# Designing a minibinder against a Flavobacterium YcxB-like protein

The target is a YcxB-like protein domain-containing protein from Flavobacterium.

Target sequence: MRFEIPFNEKISREQSVFLFNMHWKEALKKNKNSLYIGVAITLLGALIIYGKNNIGFLFIGIGAYLLLNFINHRRFYNQNKKIYFKTVDDNISGRLSQKSFAVWEFLEDNFCYSNYKFDLKIKWETIKTFKVINDYIILELRDSIACNFILEKEEVGIEDFEKIIVFMESKIKKNGVL

Starting binder sequence: SLNDLFDELATAKPEENKEIAKKIIDVMESTGNFEIPVYSDKALSEMANDLKEQAQAAVWAQHA

All structures and binding effects described here were computed, not measured.

## The loop at position 39 and the binder's helices

The first step mutated the binder's tyrosine 39 to phenylalanine, and predicted binding was far weaker. In the starting design, this loop tyrosine lay against target residues Tyr116 to Asp119 and hydrogen-bonded to Lys117 and Asp119. The variant could not be placed reliably, leaving the role of the missing hydroxyl uncertain. The start remained the running best.

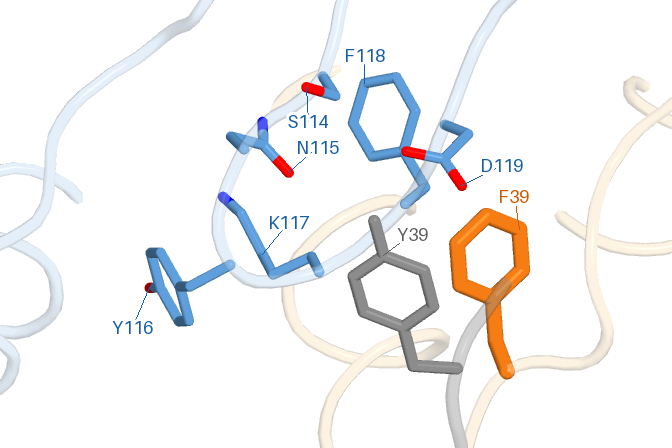
Tyrosine 39 to phenylalanine, overlaid on the earlier pose beside target Tyr116 to Asp119, with the old side chain gray, the new one orange and target residues blue. In every panel, a dashed line is a polar contact in that particular model; the description keeps to bonds found in a majority of the models.

Step 2 changed methionine 47 to phenylalanine and alanine 57 to leucine, both in the third helix. The pair was predicted to bind better and became the running best. Position 47 still rested on the target's Phe118. Ala57 had reached only the target's Tyr84, whereas leucine also met Leu19, Phe20 and His23. Filling this largely hydrophobic patch plausibly helped, though neither mutation was tested alone.

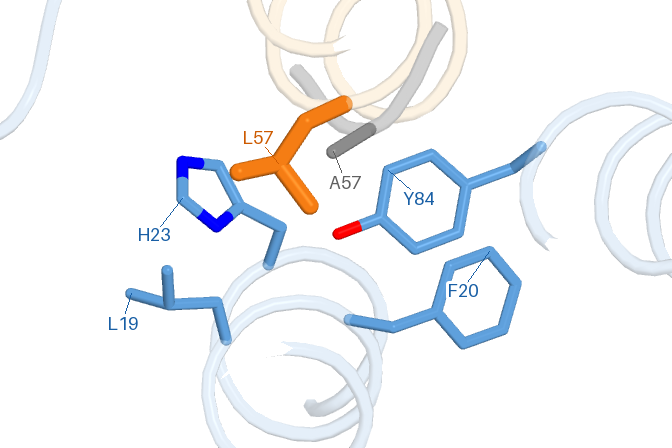
Alanine 57 to leucine, with target Leu19, Phe20, His23 and Tyr84.

Mutating phenylalanine 6 to glutamine, in the first helix, left predicted binding about the same and was not kept. The ring had packed on the target's Ala146 and Cys147. Glutamine still touched Ala146 and hydrogen-bonded to the backbone there and at Ser144, perhaps offsetting the lost packing.

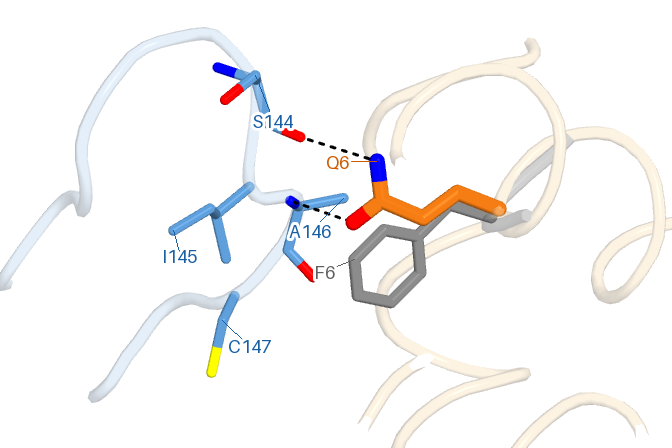
Phenylalanine 6 to glutamine, with target Ser144 to Cys147.

Step 4, leucine 51 to alanine with alanine 58 to arginine, was disfavored by the calculation. Leu51 had only grazed the target's Cys147, and alanine made no lasting contact. Arg58 kept the contact with target Ala146, reached His23 and hydrogen-bonded to the Ile145 backbone. Farther away, the binder's Pro37 lost its backbone bond to the target's Asp119, which may have outweighed those additions.

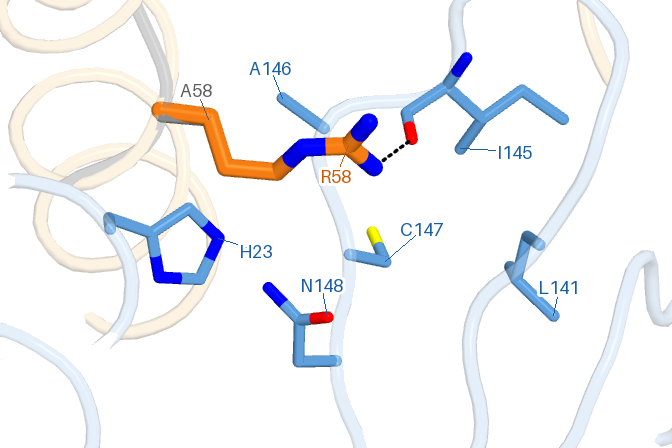
Alanine 58 to arginine, with target His23, Ile145 and Ala146.

Lysine 42 to tyrosine, again with leucine 51 to alanine, gave a far poorer predicted binder. The original residues had merely brushed the target's Gln98 and Cys147, respectively, and the variant had no dependable pose, so contacts offered no explanation. Leu51 might support the binder's own fold, but it was never mutated alone.

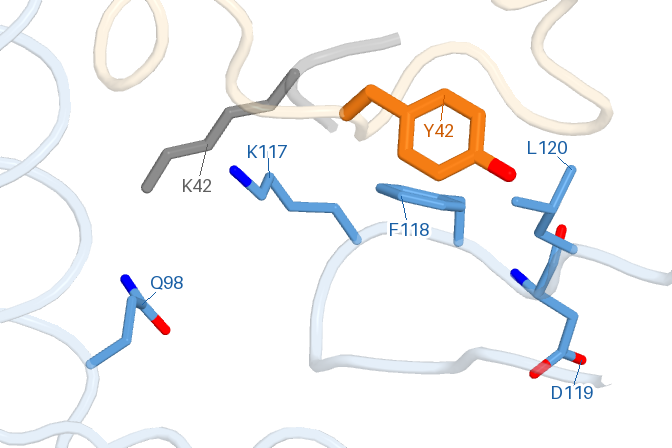
Lysine 42 to tyrosine, overlaid on the earlier pose near target Gln98 and Lys117 to Leu120.

## Polar contacts and the third helix

Step 6 combined tyrosine 39 to histidine with glutamate 53 to aspartate, and was predicted to bind far worse. His39 preserved most of the loop's contacts. Asp53 kept a hydrogen bond to the target's Asn91 but touched Thr87 in place of Tyr84 and Val88, while the binder's Asn49 lost its own bond to Asn91. The shorter acid may have lacked the necessary reach, although histidine could share the blame.

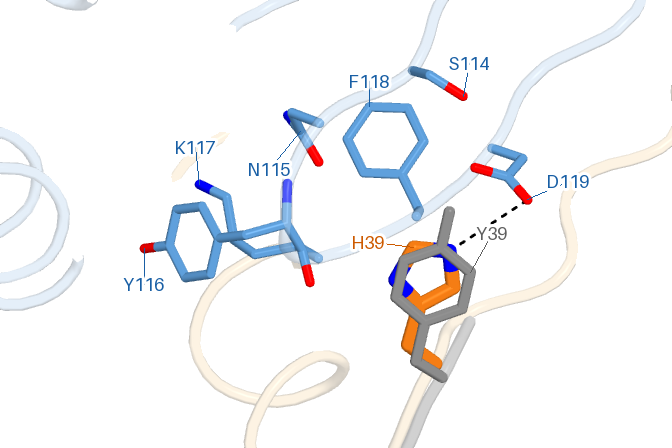
Tyrosine 39 to histidine, with target Tyr116 to Asp119.

Predicted binding was also far weaker with glutamate 46 to histidine and alanine 55 to valine. Glu46 had hydrogen-bonded to the target's Tyr116 and packed on Lys117. Histidine lay against Lys117 and Gln98 without that bond, and position 55 stayed marginal. Losing an acid beside a lysine was a plausible cost, as was the loss of the backbone bond from binder Pro37 to target Asp119.

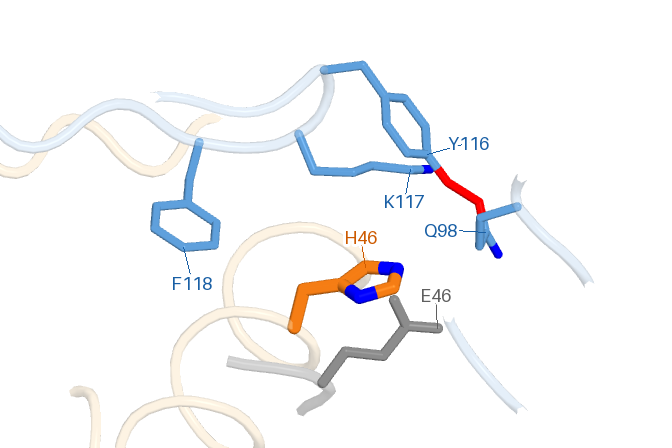
Glutamate 46 to histidine, with target Gln98, Tyr116 and Lys117.

In step 8, phenylalanine 47 to alanine and aspartate 50 to leucine made a poorer predicted binder. Both new residues touched the target's Phe118, but Asp50's salt bridges to target Arg95 and Lys117 were gone. Binder residues 37 and 39 also lost backbone bonds to the target, suggesting that the pair loosened the neighboring strand and loop.

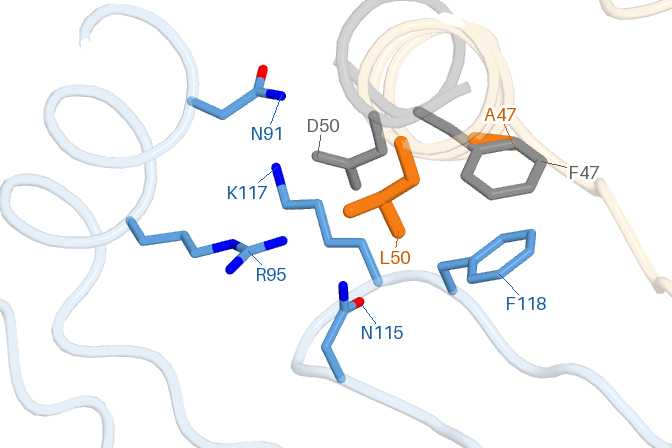
Aspartate 50 to leucine and phenylalanine 47 to alanine, with target Arg95, Lys117 and Phe118.

The calculation strongly disfavored asparagine 33 to alanine with glutamate 53 to leucine. In the loop before the binder's strand, position 33 lost its backbone bond to the target's Lys123. Leu53 packed on target Tyr84, Thr87, Val88 and Asn91 but could not replace glutamate's hydrogen bond to Asn91. The binder's Asp50 also traded its salt bridge with target Arg95 for a bond to Asn91. Added packing apparently did not repay the polar losses.

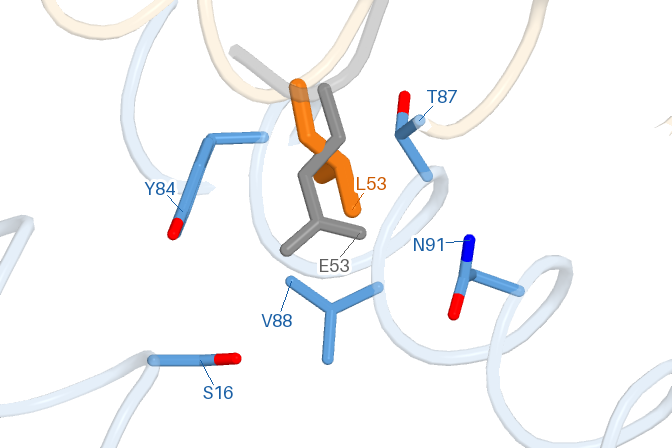
Glutamate 53 to leucine, with target Tyr84, Thr87, Val88 and Asn91.

Step 10, alanine 64 to threonine at the binder's C-terminus, was predicted to bind about as well as the running best. Threonine added the target's Ala27 to existing contacts with Trp24 and Phe76, seemingly too small a gain to matter. The step 2 design stayed in place.

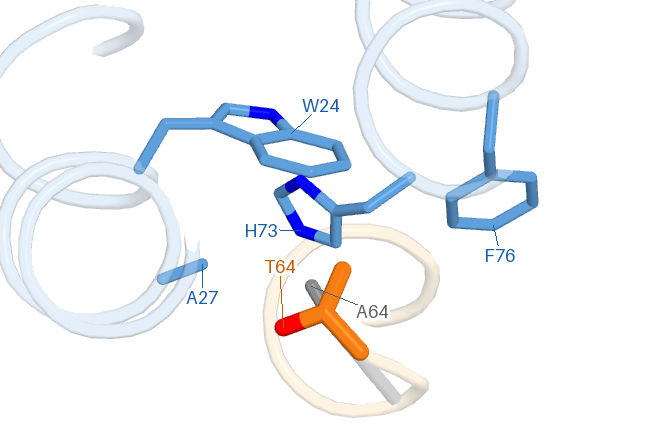
Alanine 64 to threonine, with target Trp24, Ala27 and Phe76.

## The strand pairing and its surroundings

Step 11 paired proline 37 to histidine with tyrosine 39 to phenylalanine. Predicted binding was stronger, and both mutations entered the running best. His37 kept the backbone bond to the target's Asp119 but gave up proline's packing there. Phe39 retained tyrosine's packing and backbone bond, losing only the other hydrogen bond to Asp119, and binder Asn49 gained a bond to target Asn91.

The contrast with step 1 showed that the result for Phe39 depended on context. Histidine may suit a strand better than proline does, but positions 47 and 57 had also changed since that step.

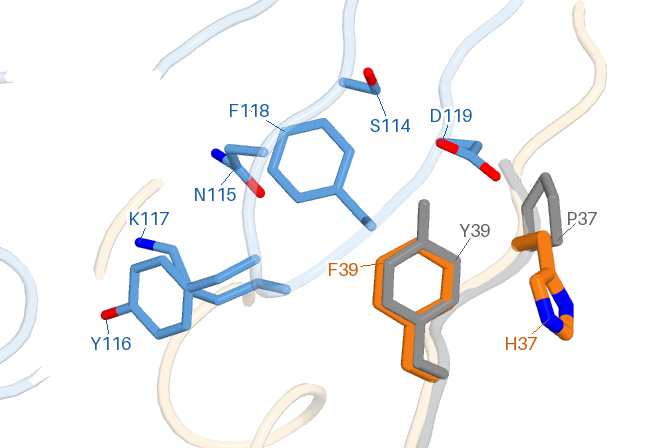
Tyrosine 39 to phenylalanine and proline 37 to histidine, with target Tyr116 to Asp119.

Phenylalanine 34 to tyrosine with lysine 52 to serine made little difference to predicted binding and was set aside. The strand's Phe34 had nestled among target Ile122, Thr126, Leu141 and Ile145. Tyrosine exchanged the last two for packing and a hydrogen bond with Asp143, apparently an even trade. Position 52 lost only a faint contact with the target's Thr87.

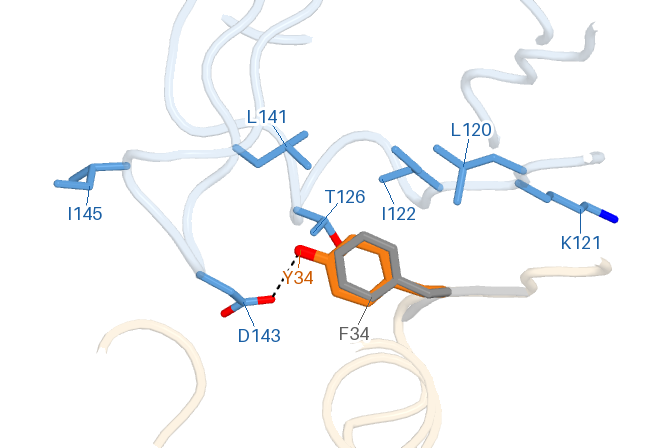
Phenylalanine 34 to tyrosine, with target Ile122, Thr126, Leu141, Asp143 and Ile145.

Step 13, phenylalanine 34 to tryptophan with glutamate 53 to tryptophan, was predicted to bind far worse. Trp34 lost the target's Ile145. Trp53 reached target Ser16 and hydrogen-bonded to Tyr84 instead of Asn91. Binder Gly32, Asn49 and Asp50 lost polar links to target Lys123, Asn91 and Arg95, respectively, so one or both large rings may have disturbed the fit.

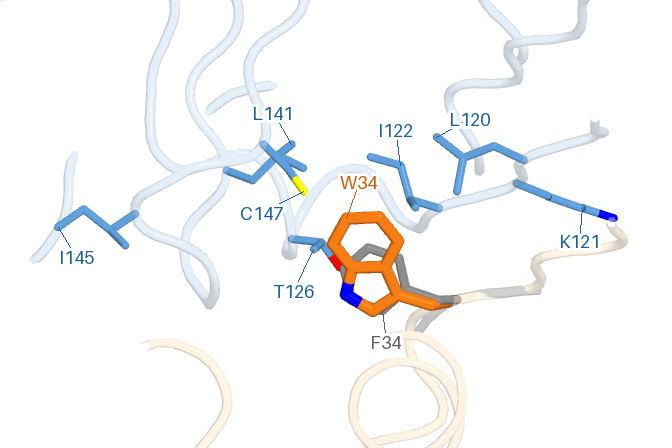
Phenylalanine 34 to tryptophan, with target Ile122, Thr126, Leu141 and Ile145.

The calculation was indifferent to phenylalanine 47 to methionine with aspartate 50 to tryptophan, and neither was kept. Met47 still touched the target's Phe118. Trp50 gave up both salt bridges but spread across target Phe118, Cys147 and Phe149. Broad packing may have compensated here in a way that the smaller alanine and leucine of step 8 could not.

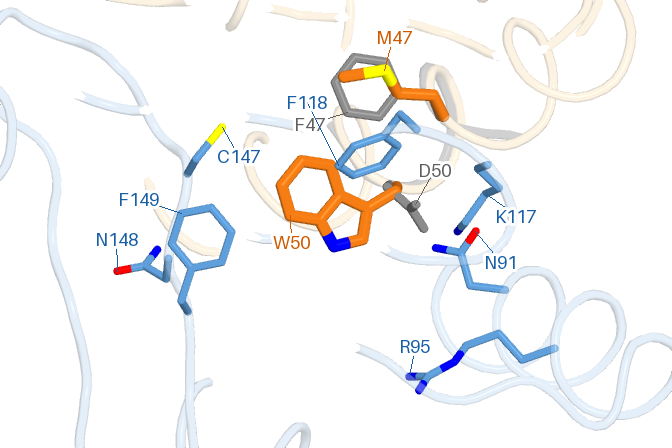
Aspartate 50 to tryptophan and phenylalanine 47 to methionine, with target Arg95, Lys117, Phe118, Cys147 and Phe149.

## The edges of the interface

Step 15 mutated tryptophan 60 to phenylalanine, late in the third helix, and this better predicted binder became the running best. Both rings packed on the target's Asn80 and Ile83, and binder Asn49 lost a hydrogen bond to target Asn91. The contacts did not explain the gain, though the smaller ring may have fitted more easily.

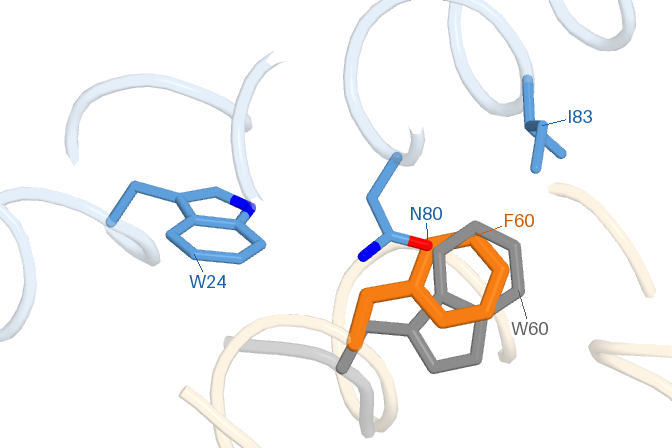
Tryptophan 60 to phenylalanine, with target Trp24, Asn80 and Ile83.

Phenylalanine 6 to glutamine, now with histidine 63 to glutamine, left predicted binding essentially level and was not adopted. Gln6 kept the target's Ile145, lost Cys147 and swapped packing on Ala146 for a bond to its backbone. Gln63 settled against target Phe76, which histidine had hardly reached. As in step 3, position 6 appeared to tolerate a polar residue.

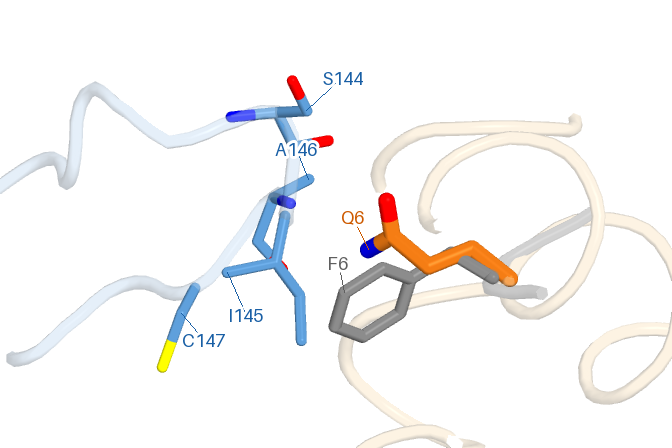
Phenylalanine 6 to glutamine, with target Ser144 to Cys147.

Glutamate 35 to alanine was neither favored nor disfavored by the calculation, so glutamate stayed. Alanine lost the packing on the target's Lys121 but kept the backbone bond to it, suggesting that this strand position worked mainly through its main chain.

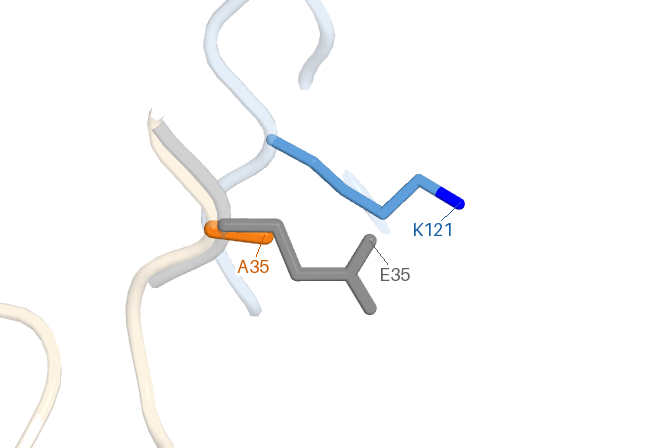
Glutamate 35 to alanine, with target Lys121.

Step 18 changed asparagine 3 to glutamate and phenylalanine 39 to tyrosine. Predicted binding was about the same, and the running best stood. Glu3 lost asparagine's hydrogen bond and most of its contact with the target's Ser144, while Tyr39 restored the bond to target Asp119. The effects may have cancelled, or both may have been small.

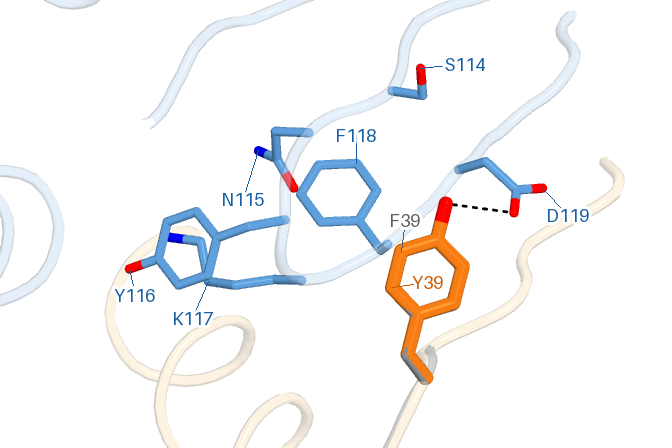
Phenylalanine 39 to tyrosine, with target Tyr116 to Asp119.

## What the predictions favor at this interface

The best design overall came from step 15. It carried His37, Phe39, Phe47, Leu57 and Phe60, had a confidently modelled interface and was predicted to bind far better than the start.

Final binder sequence: SLNDLFDELATAKPEENKEIAKKIIDVMESTGNFEIHVFSDKALSEFANDLKEQAQLAVFAQHA

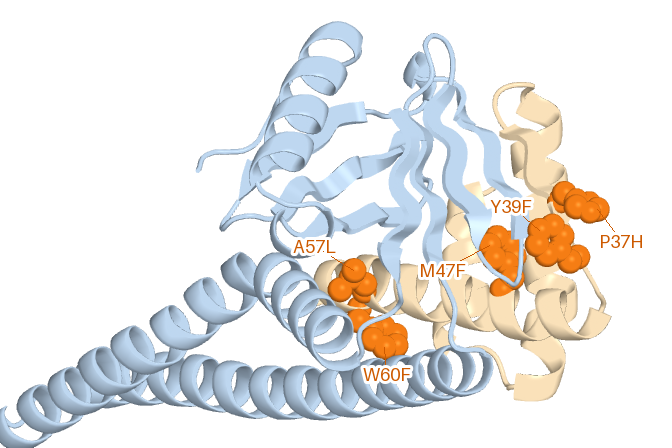
The final complex, with the target pale blue, the binder pale orange and side chains that differ from the start as orange spheres.

The predictions favored a binder whose backbone at positions 33, 35, 37 and 39 paired with the target's Lys123, Lys121, Asp119 and Lys117. Position 34 accepted phenylalanine or tyrosine against target Ile122 and Thr126. Position 39 accepted either ring once His37 was present, and the side chain at 35 was dispensable.

Along the third helix, they favored phenylalanine or methionine at 47 against the target's Phe118, leucine at 57 against Leu19, Phe20, His23 and Tyr84, and phenylalanine over tryptophan at 60. The better designs kept glutamates at 46 and 53, hydrogen-bonded to target Tyr116 and Asn91. Position 50 was served by either a salt-bridging aspartate or, alongside Met47, a broadly packing tryptophan. Positions 6 and 64 tolerated the polar residues tried.

The calculation disfavored every variant that replaced Glu53 or Glu46, trimmed Leu51, shrank Phe47 to alanine, or placed tryptophan at 34 or arginine at 58. All of these came in pairs, so their individual costs remained uncertain. Extra contacts at one site were often accompanied by lost backbone bonds or salt bridges elsewhere, and the predictions generally favored keeping that network intact.